Student: The target is a beta-lactamase from Hydrogenimonas, possibly a single domain of it, and the binder is a 63-residue minibinder.

Target sequence: MKKALLALLVLTPSLLFSSYFSDGIRAYKSGDYTKAKEMLQKAVDKEGAQQAYFLLGLIYLKGKGVNRDLSKARIYLQKAVAFGNARAKCFLAEAKILSKRADKKELLGLLKEGRENGAGECTAIAAKYNIPL

Starting binder: MTKEEKKYLKKLKKLAKEFKKADKKDPKKADKLEKEIFKHLGQPPGNFGQKKAFKEVIKVLNQ

Predicted starting complex, target first:
Amino acid sequence: MKKALLALLVLTPSLLFSSYFSDGIRAYKSGDYTKAKEMLQKAVDKEGAQQAYFLLGLIYLKGKGVNRDLSKARIYLQKAVAFGNARAKCFLAEAKILSKRADKKELLGLLKEGRENGAGECTAIAAKYNIPL
Amino acid sequence: MTKEEKKYLKKLKKLAKEFKKADKKDPKKADKLEKEIFKHLGQPPGNFGQKKAFKEVIKVLNQ
């Protein structure tokens, strides 16, 4: 009881400081993708924030604030998948479709696994590319 | 860094460079190399840092 409240209060001082990762998320949500990329890269390099790889993958997949780079998108999204990000499976499948790097069996595997792990984006991406799940 | 770790990184960088060369010219070779990169990343010597290894791949791709 006391430990839970004190742990929250002790942890909140460190959460009051801006981080490269939180700055990167904020910039991404506001559409400042050039800043988002910069902050997310710093989050990886300086903070070890491996969860930043998902959004870096999306930035290169969409080509917002940078030239689209499907190879970097696949590499970043694959790493996010290995780190346990179910949503990254959905967008990895999209990156593979756009770069013509996967057969239908591989795409179905990614999209079904992501959906089964709670990533609704997999259903939307499957519909976008006419892939029945 | 140990001799084993240096050898591990040297191979990883080589794979990333070959991937970058093949990526737009030979899609089948590039796909193979991409898979080899992630297989190699999954087999680090000892407790070598996965974060450090992946950052080296990204450095090569950004060159």

Where do they meet?

Tutor: At a mostly helical site, where the target's Tyr53, Ile75 and Tyr76 lie among charged residues such as Asp45, Lys72, Arg74, Lys79 and, in a loop, Arg101. All structures and binding outcomes here are computed, and would need experiments to confirm them. Each mutant is made from and compared with the template, the best design so far.

Student: What would you anticipate from F54I in the binder?

Tutor: A large predicted decline. Phe54, on binder helix 3, nestles against the target's Tyr53, Ile75, Tyr76 and Lys79. With isoleucine, no reliable bound arrangement emerges. It is still hydrophobic, but probably cannot fill the space of a flat ring.

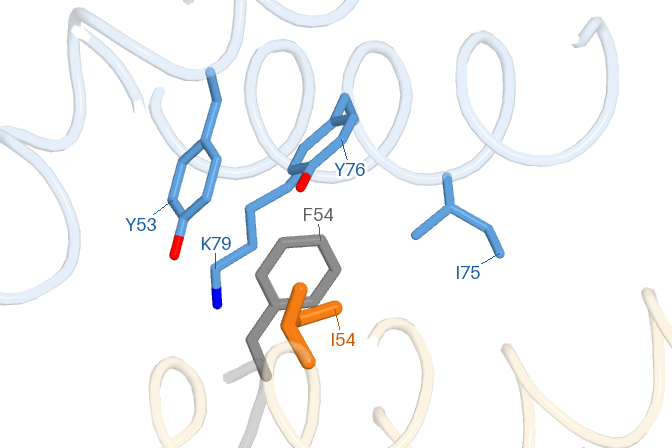
F54I near the target's Tyr53, Ile75, Tyr76 and Lys79, with the old side chain gray, the new one orange and target residues blue. Each close-up shows one of several predicted models, with close polar atoms joined by dashes; the discussion ignores those that don't recur across predictions.

Student: Would swapping the template for the F38V mutant improve binding?

Tutor: No, a major setback is predicted. Phe38, on binder helix 2, lies against the target's Ile75, Gln78 and Lys79. The mutant's placement is uncertain, but valine is plausibly too short to cover that surface.

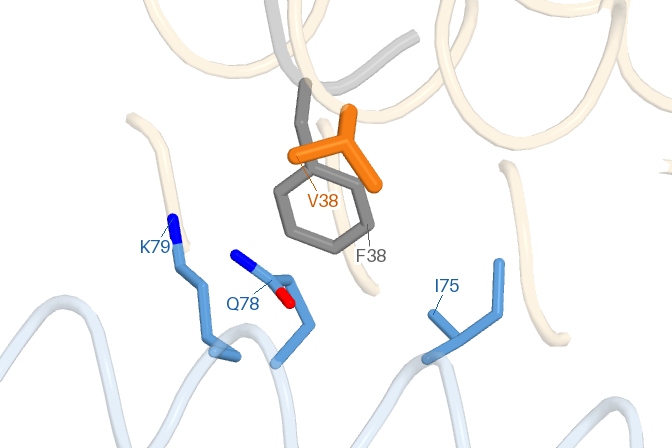
F38V beside the target's Ile75, Gln78 and Lys79.

Student: Is F54D a stronger or weaker binder than the template?

Tutor: Much weaker in the prediction, with no convincing complex. Aspartate removes the ring and would put a charge beside the target's Ile75 and Tyr76, where shedding water is probably costly.

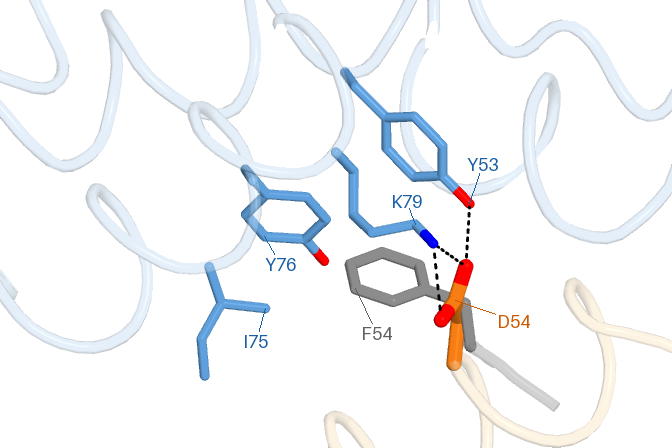
F54D among the target's Tyr53, Ile75, Tyr76 and Lys79.

Student: What is the expected outcome of L61W?

Tutor: Binding is likely to be badly impaired. Leu61, on binder helix 3, touches the target's Ile75. Tryptophan may be too bulky there, though the mutant yields no dependable structure to show a clash.

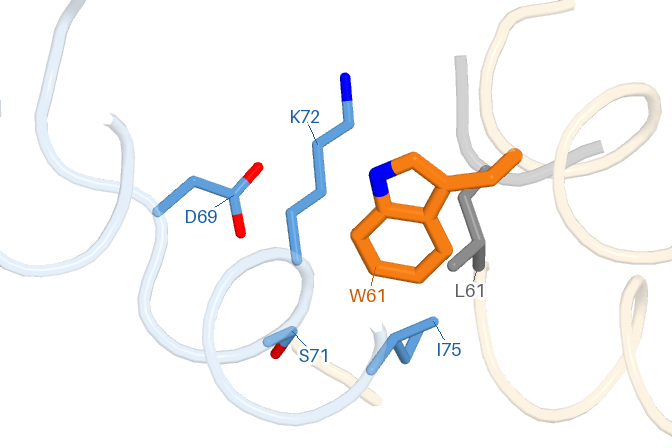
L61W near the target's Ser71, Lys72 and Ile75.

Student: Would I regret ordering F54L?

Tutor: Probably; predicted binding gets worse, though less severely than with isoleucine or aspartate. The binder's position is again unclear. Leucine may mimic part of the ring's fit against the target's tyrosines without matching its breadth.

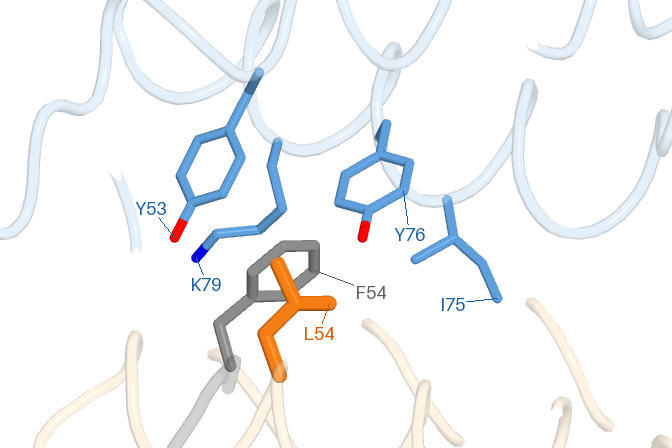
F54L with the target's Tyr53, Ile75, Tyr76 and Lys79.

Student: Would E34R, K51V and K59E together compromise the binder's hold?

Tutor: Yes, severely, according to the prediction. In the template, Glu34 on helix 2 forms a salt bridge with target Arg74 and touches Ile75. On helix 3, Lys51 rests against target Gly48 and Gln50, while Lys59 has no lasting contact. The mutant cannot be placed reliably. Arginine facing Arg74 could be repelled, but no substitution can be blamed alone.

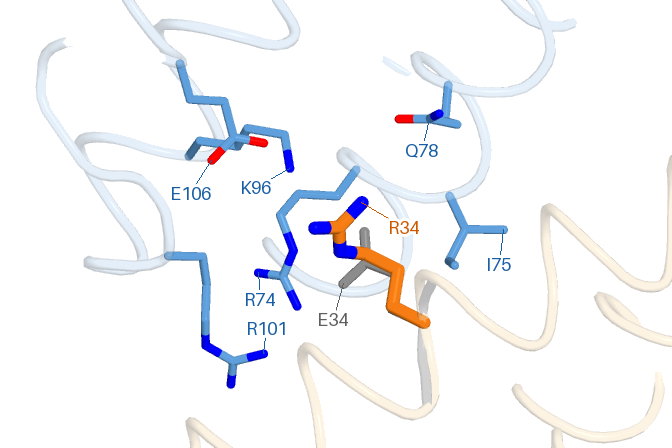
E34R, with the mutant overlaid on the template's pose, near the target's Arg74, Ile75 and Arg101.

Student: If you tried F54E, what would you expect?

Tutor: A steep decline in computed binding, and no trustworthy complex. Glutamate reaches farther than aspartate, but any attraction to target Lys79 apparently cannot replace the ring's packing.

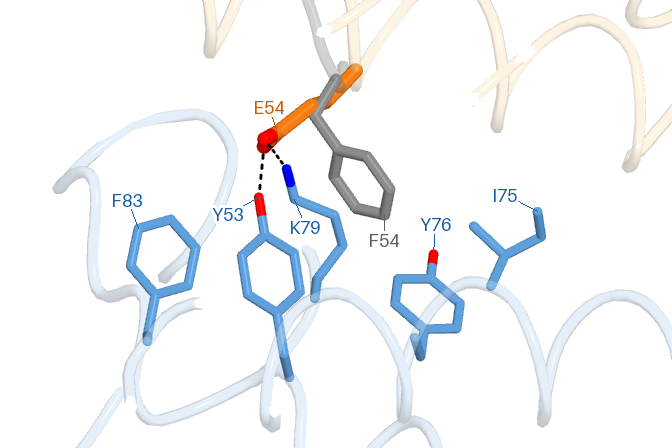
F54E amid the target's Tyr53, Ile75, Tyr76 and Lys79.

Student: Would moving to Q50D improve on the template?

Tutor: Yes, an improvement is predicted. The binder's Gln50, on helix 3, only grazes target Lys79, whereas aspartate forms a salt bridge with it. Binder Glu34 also gains a bridge to target Arg101. This position seems able to pair with the lysine while leaving Phe54 in place. The mutant becomes the template.

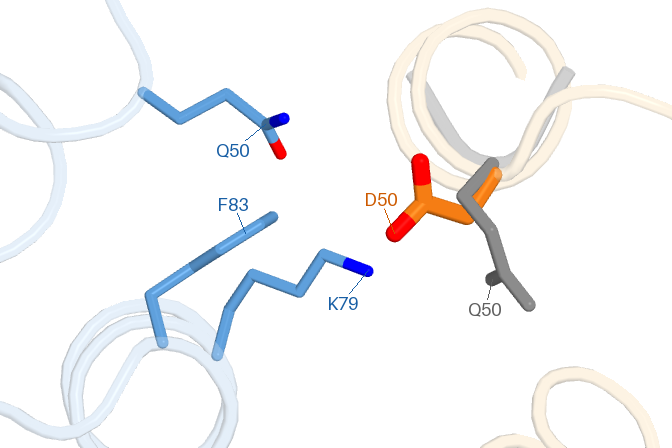
The binder's Q50D beside the target's Gln50, Lys79 and Phe83.

Student: Does I58R bind more strongly or more weakly?

Tutor: Neither; it is modelled as about on par. Ile58, on binder helix 3, contacts target Tyr76. Arginine keeps that contact, adding a salt bridge to target Asp45 and a hydrogen bond to Tyr53. The contacts alone don't explain the tie; perhaps immobilizing and dehydrating arginine cancels the gain. The template keeps isoleucine.

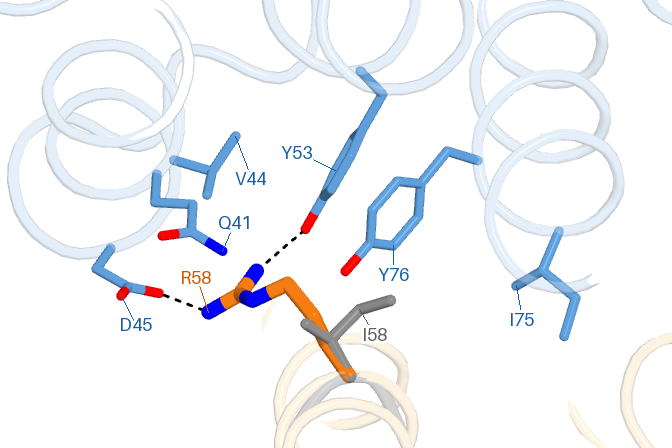
I58R near the target's Asp45, Tyr53 and Tyr76.

Student: How is D23W expected to compare with the template?

Tutor: Its predicted binding is greatly improved. In the template, Asp23 on helix 1 hydrogen-bonds to target Ser71. Tryptophan spreads across the target's Leu70, Ser71, Arg74, Ser99 and Arg101, with a backbone hydrogen bond to Arg101. A broad ring probably suits this patch because arginines offer flat surfaces as well as charge.

Nearby, binder Pro27 now meets Arg101, and binder Asp31 bridges to Arg74 and Arg101, while binder Glu34 gives up its contacts with Ile75 and Arg101. This is the new template.

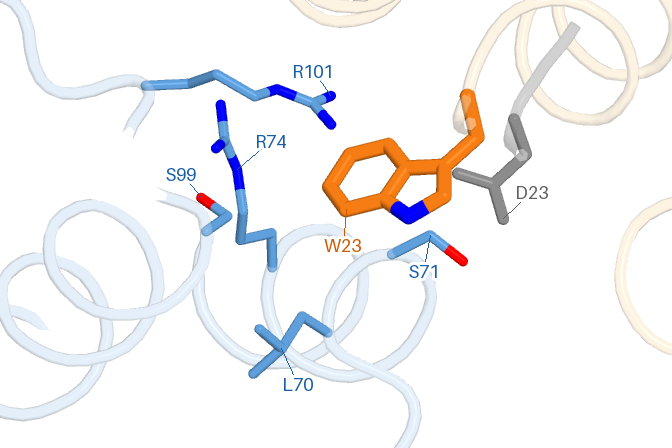
D23W with the target's Leu70, Ser71, Arg74, Ser99 and Arg101.

Student: Is D31N a substitution I'd regret?

Tutor: Probably, since computed binding weakens. Asp31, on binder helix 2, pairs with the target's Arg74 and Arg101. Asparagine hydrogen-bonds to Arg74 and still touches Arg101, but the salt bridges vanish. The shapes are so similar that charge is the likely difference.

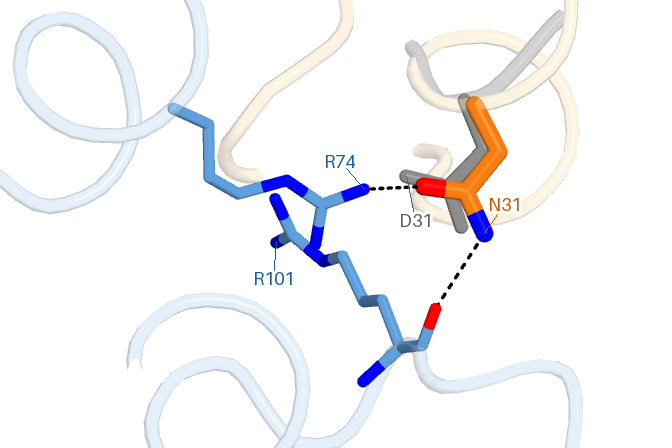
D31N beside the target's Arg74 and Arg101.

Student: Would F54Y loosen the hold on the target?

Tutor: Yes, the predicted loss is large, with no well-defined complex. Tyrosine keeps the ring and adds only a hydroxyl, which suggests that the space by target Tyr53 and Tyr76 has no room or bonding partner for a polar tip.

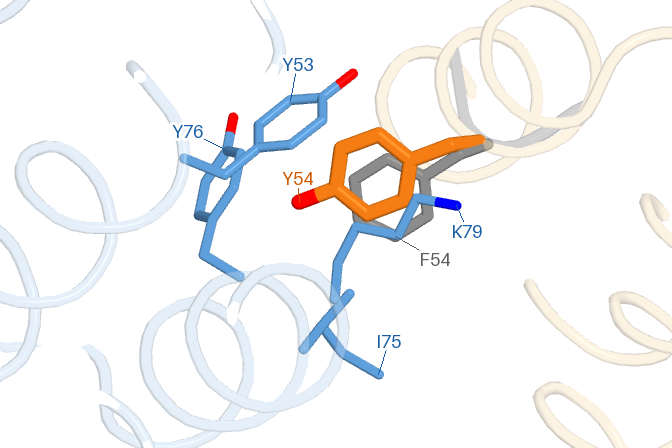
F54Y, overlaid on the template's pose, among the target's Tyr53, Ile75, Tyr76 and Lys79.

Student: What do you anticipate from W23D, H40L and K51A together?

Tutor: A large decline in modelled binding. Binder Asp23 hydrogen-bonds to target Ser71 and bridges to Arg74 and Arg101, but tryptophan's broad coverage goes, as do the binder's Pro27 contact and Asp31 bridges. Binder Lys51 leans on target Gln50, whereas alanine merely brushes Tyr53. Position 40, on binder helix 2, makes no persistent contact either way. Losing tryptophan probably matters, given the D23W result, though the other substitutions may contribute.

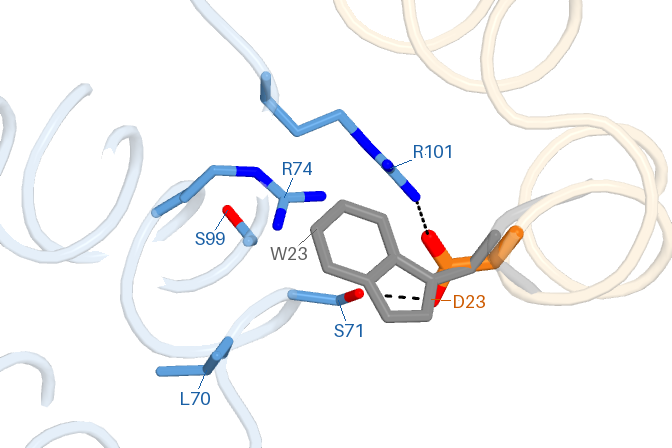
W23D near the target's Leu70, Ser71, Arg74, Ser99 and Arg101.

Student: Would swapping the template for a K11E, K51V and N62D mutant help?

Tutor: Yes, binding is predicted to improve. On binder helix 3, Asp62 turns a hydrogen bond with target Lys72 into a salt bridge, and Val51 touches target Val44 as well as Gln50. Binder Lys55 trades a hydrogen bond to the backbone of target Asp45 for a salt bridge with that residue. Position 11, on binder helix 1, has no stable contact before or after. Charge pairing and hydrophobic contact may both help, but their shares cannot be separated. All three substitutions enter the template.

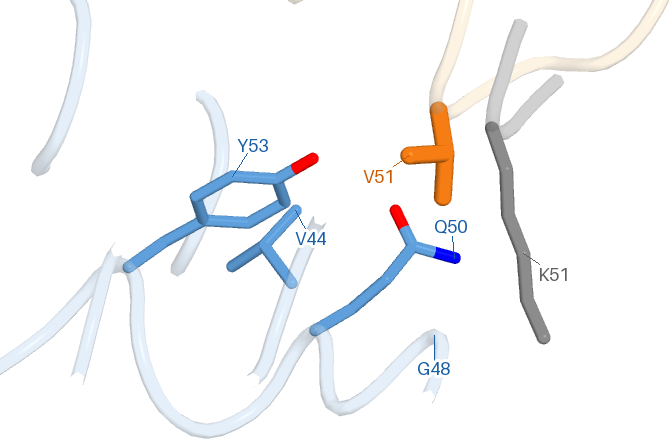
K51V beside the target's Val44, Gly48, Gln50 and Tyr53.

Student: Is F54N stronger or weaker than this template?

Tutor: Far weaker, by prediction, and without a credible bound position. Asparagine is neutral but small and polar, so it probably cannot reproduce the ring's fit against target Ile75 and the tyrosines.

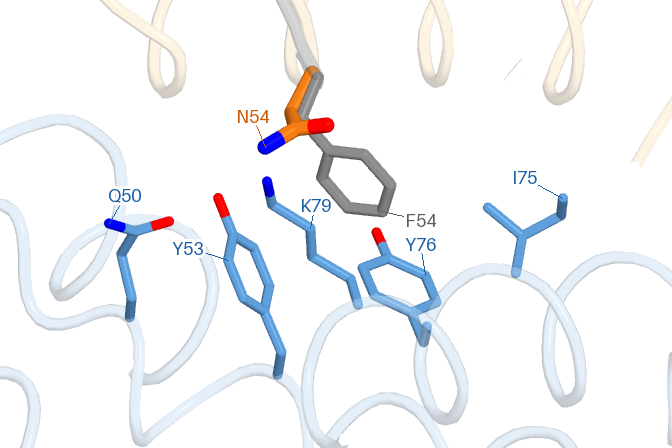
F54N, overlaid on the template's pose, near the target's Tyr53, Ile75, Tyr76 and Lys79.

Student: What outcome is expected for W23E?

Tutor: Binding is predicted to be impaired. Glutamate hydrogen-bonds to target Ser71 and bridges to Arg74 and Arg101, but tryptophan's packing disappears. The binder's Phe19 also loses touch with Ser71, its Pro27 with Arg101, and its Asp31 no longer bridges to Arg74. Complementary charge here seems worth less than a broad ring, so tryptophan stays.

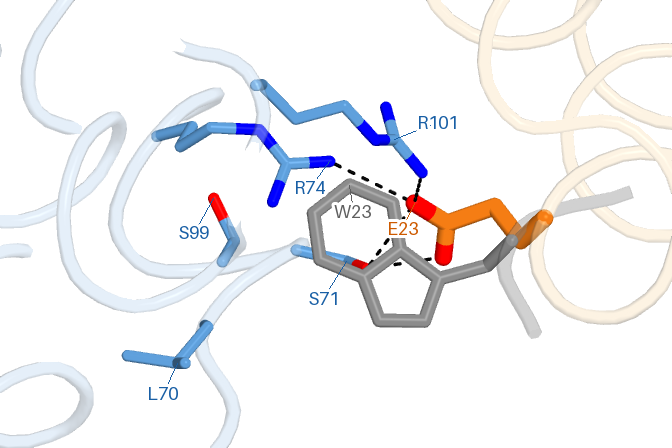
W23E with the target's Leu70, Ser71, Arg74, Ser99 and Arg101.

Student: Which design is best overall?

Tutor: The one carrying K11E, D23W, Q50D, K51V and N62D. It is predicted to bind far better than the start, with a confidently modelled interface.

Final binder: MTKEEKKYLKELKKLAKEFKKAWKKDPKKADKLEKEIFKHLGQPPGNFGDVKAFKEVIKVLDQ

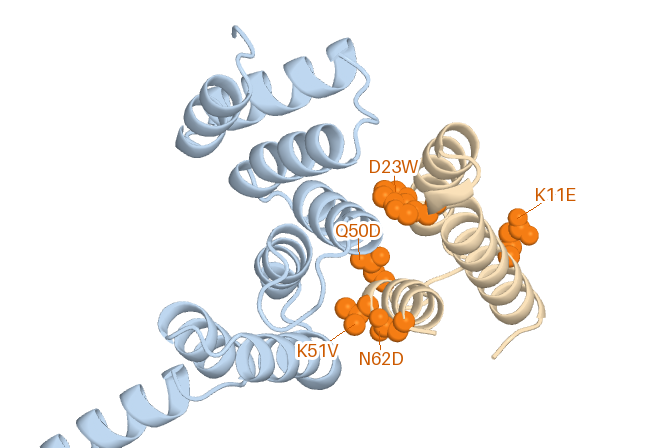
The whole final complex, with the target pale blue, the binder pale orange and side chains that differ from the start as orange spheres.

Student: So what does this target want from a binder?

Tutor: The predictions favor a hydrophobic center around target Ile75, built from the binder's Phe54 and Phe38 and flanked by its Phe19, Ile58 and Leu61. They also favor tryptophan at binder position 23, against target Arg74 and Arg101. Around these, acidic binder residues meet basic target ones: Asp31 with those arginines and Asp50 with Lys79. The binder's Glu34, Val51 and Asp62 fit the picture too, though they are changed only in combinations.

The predictions argue against replacing the binder's Phe54, even with tyrosine, shrinking Phe38 to valine, enlarging Leu61 to tryptophan, or neutralizing Asp31. An extra salt bridge need not help, as position 58 shows, and is a poor trade when it costs a well-fitted aromatic ring.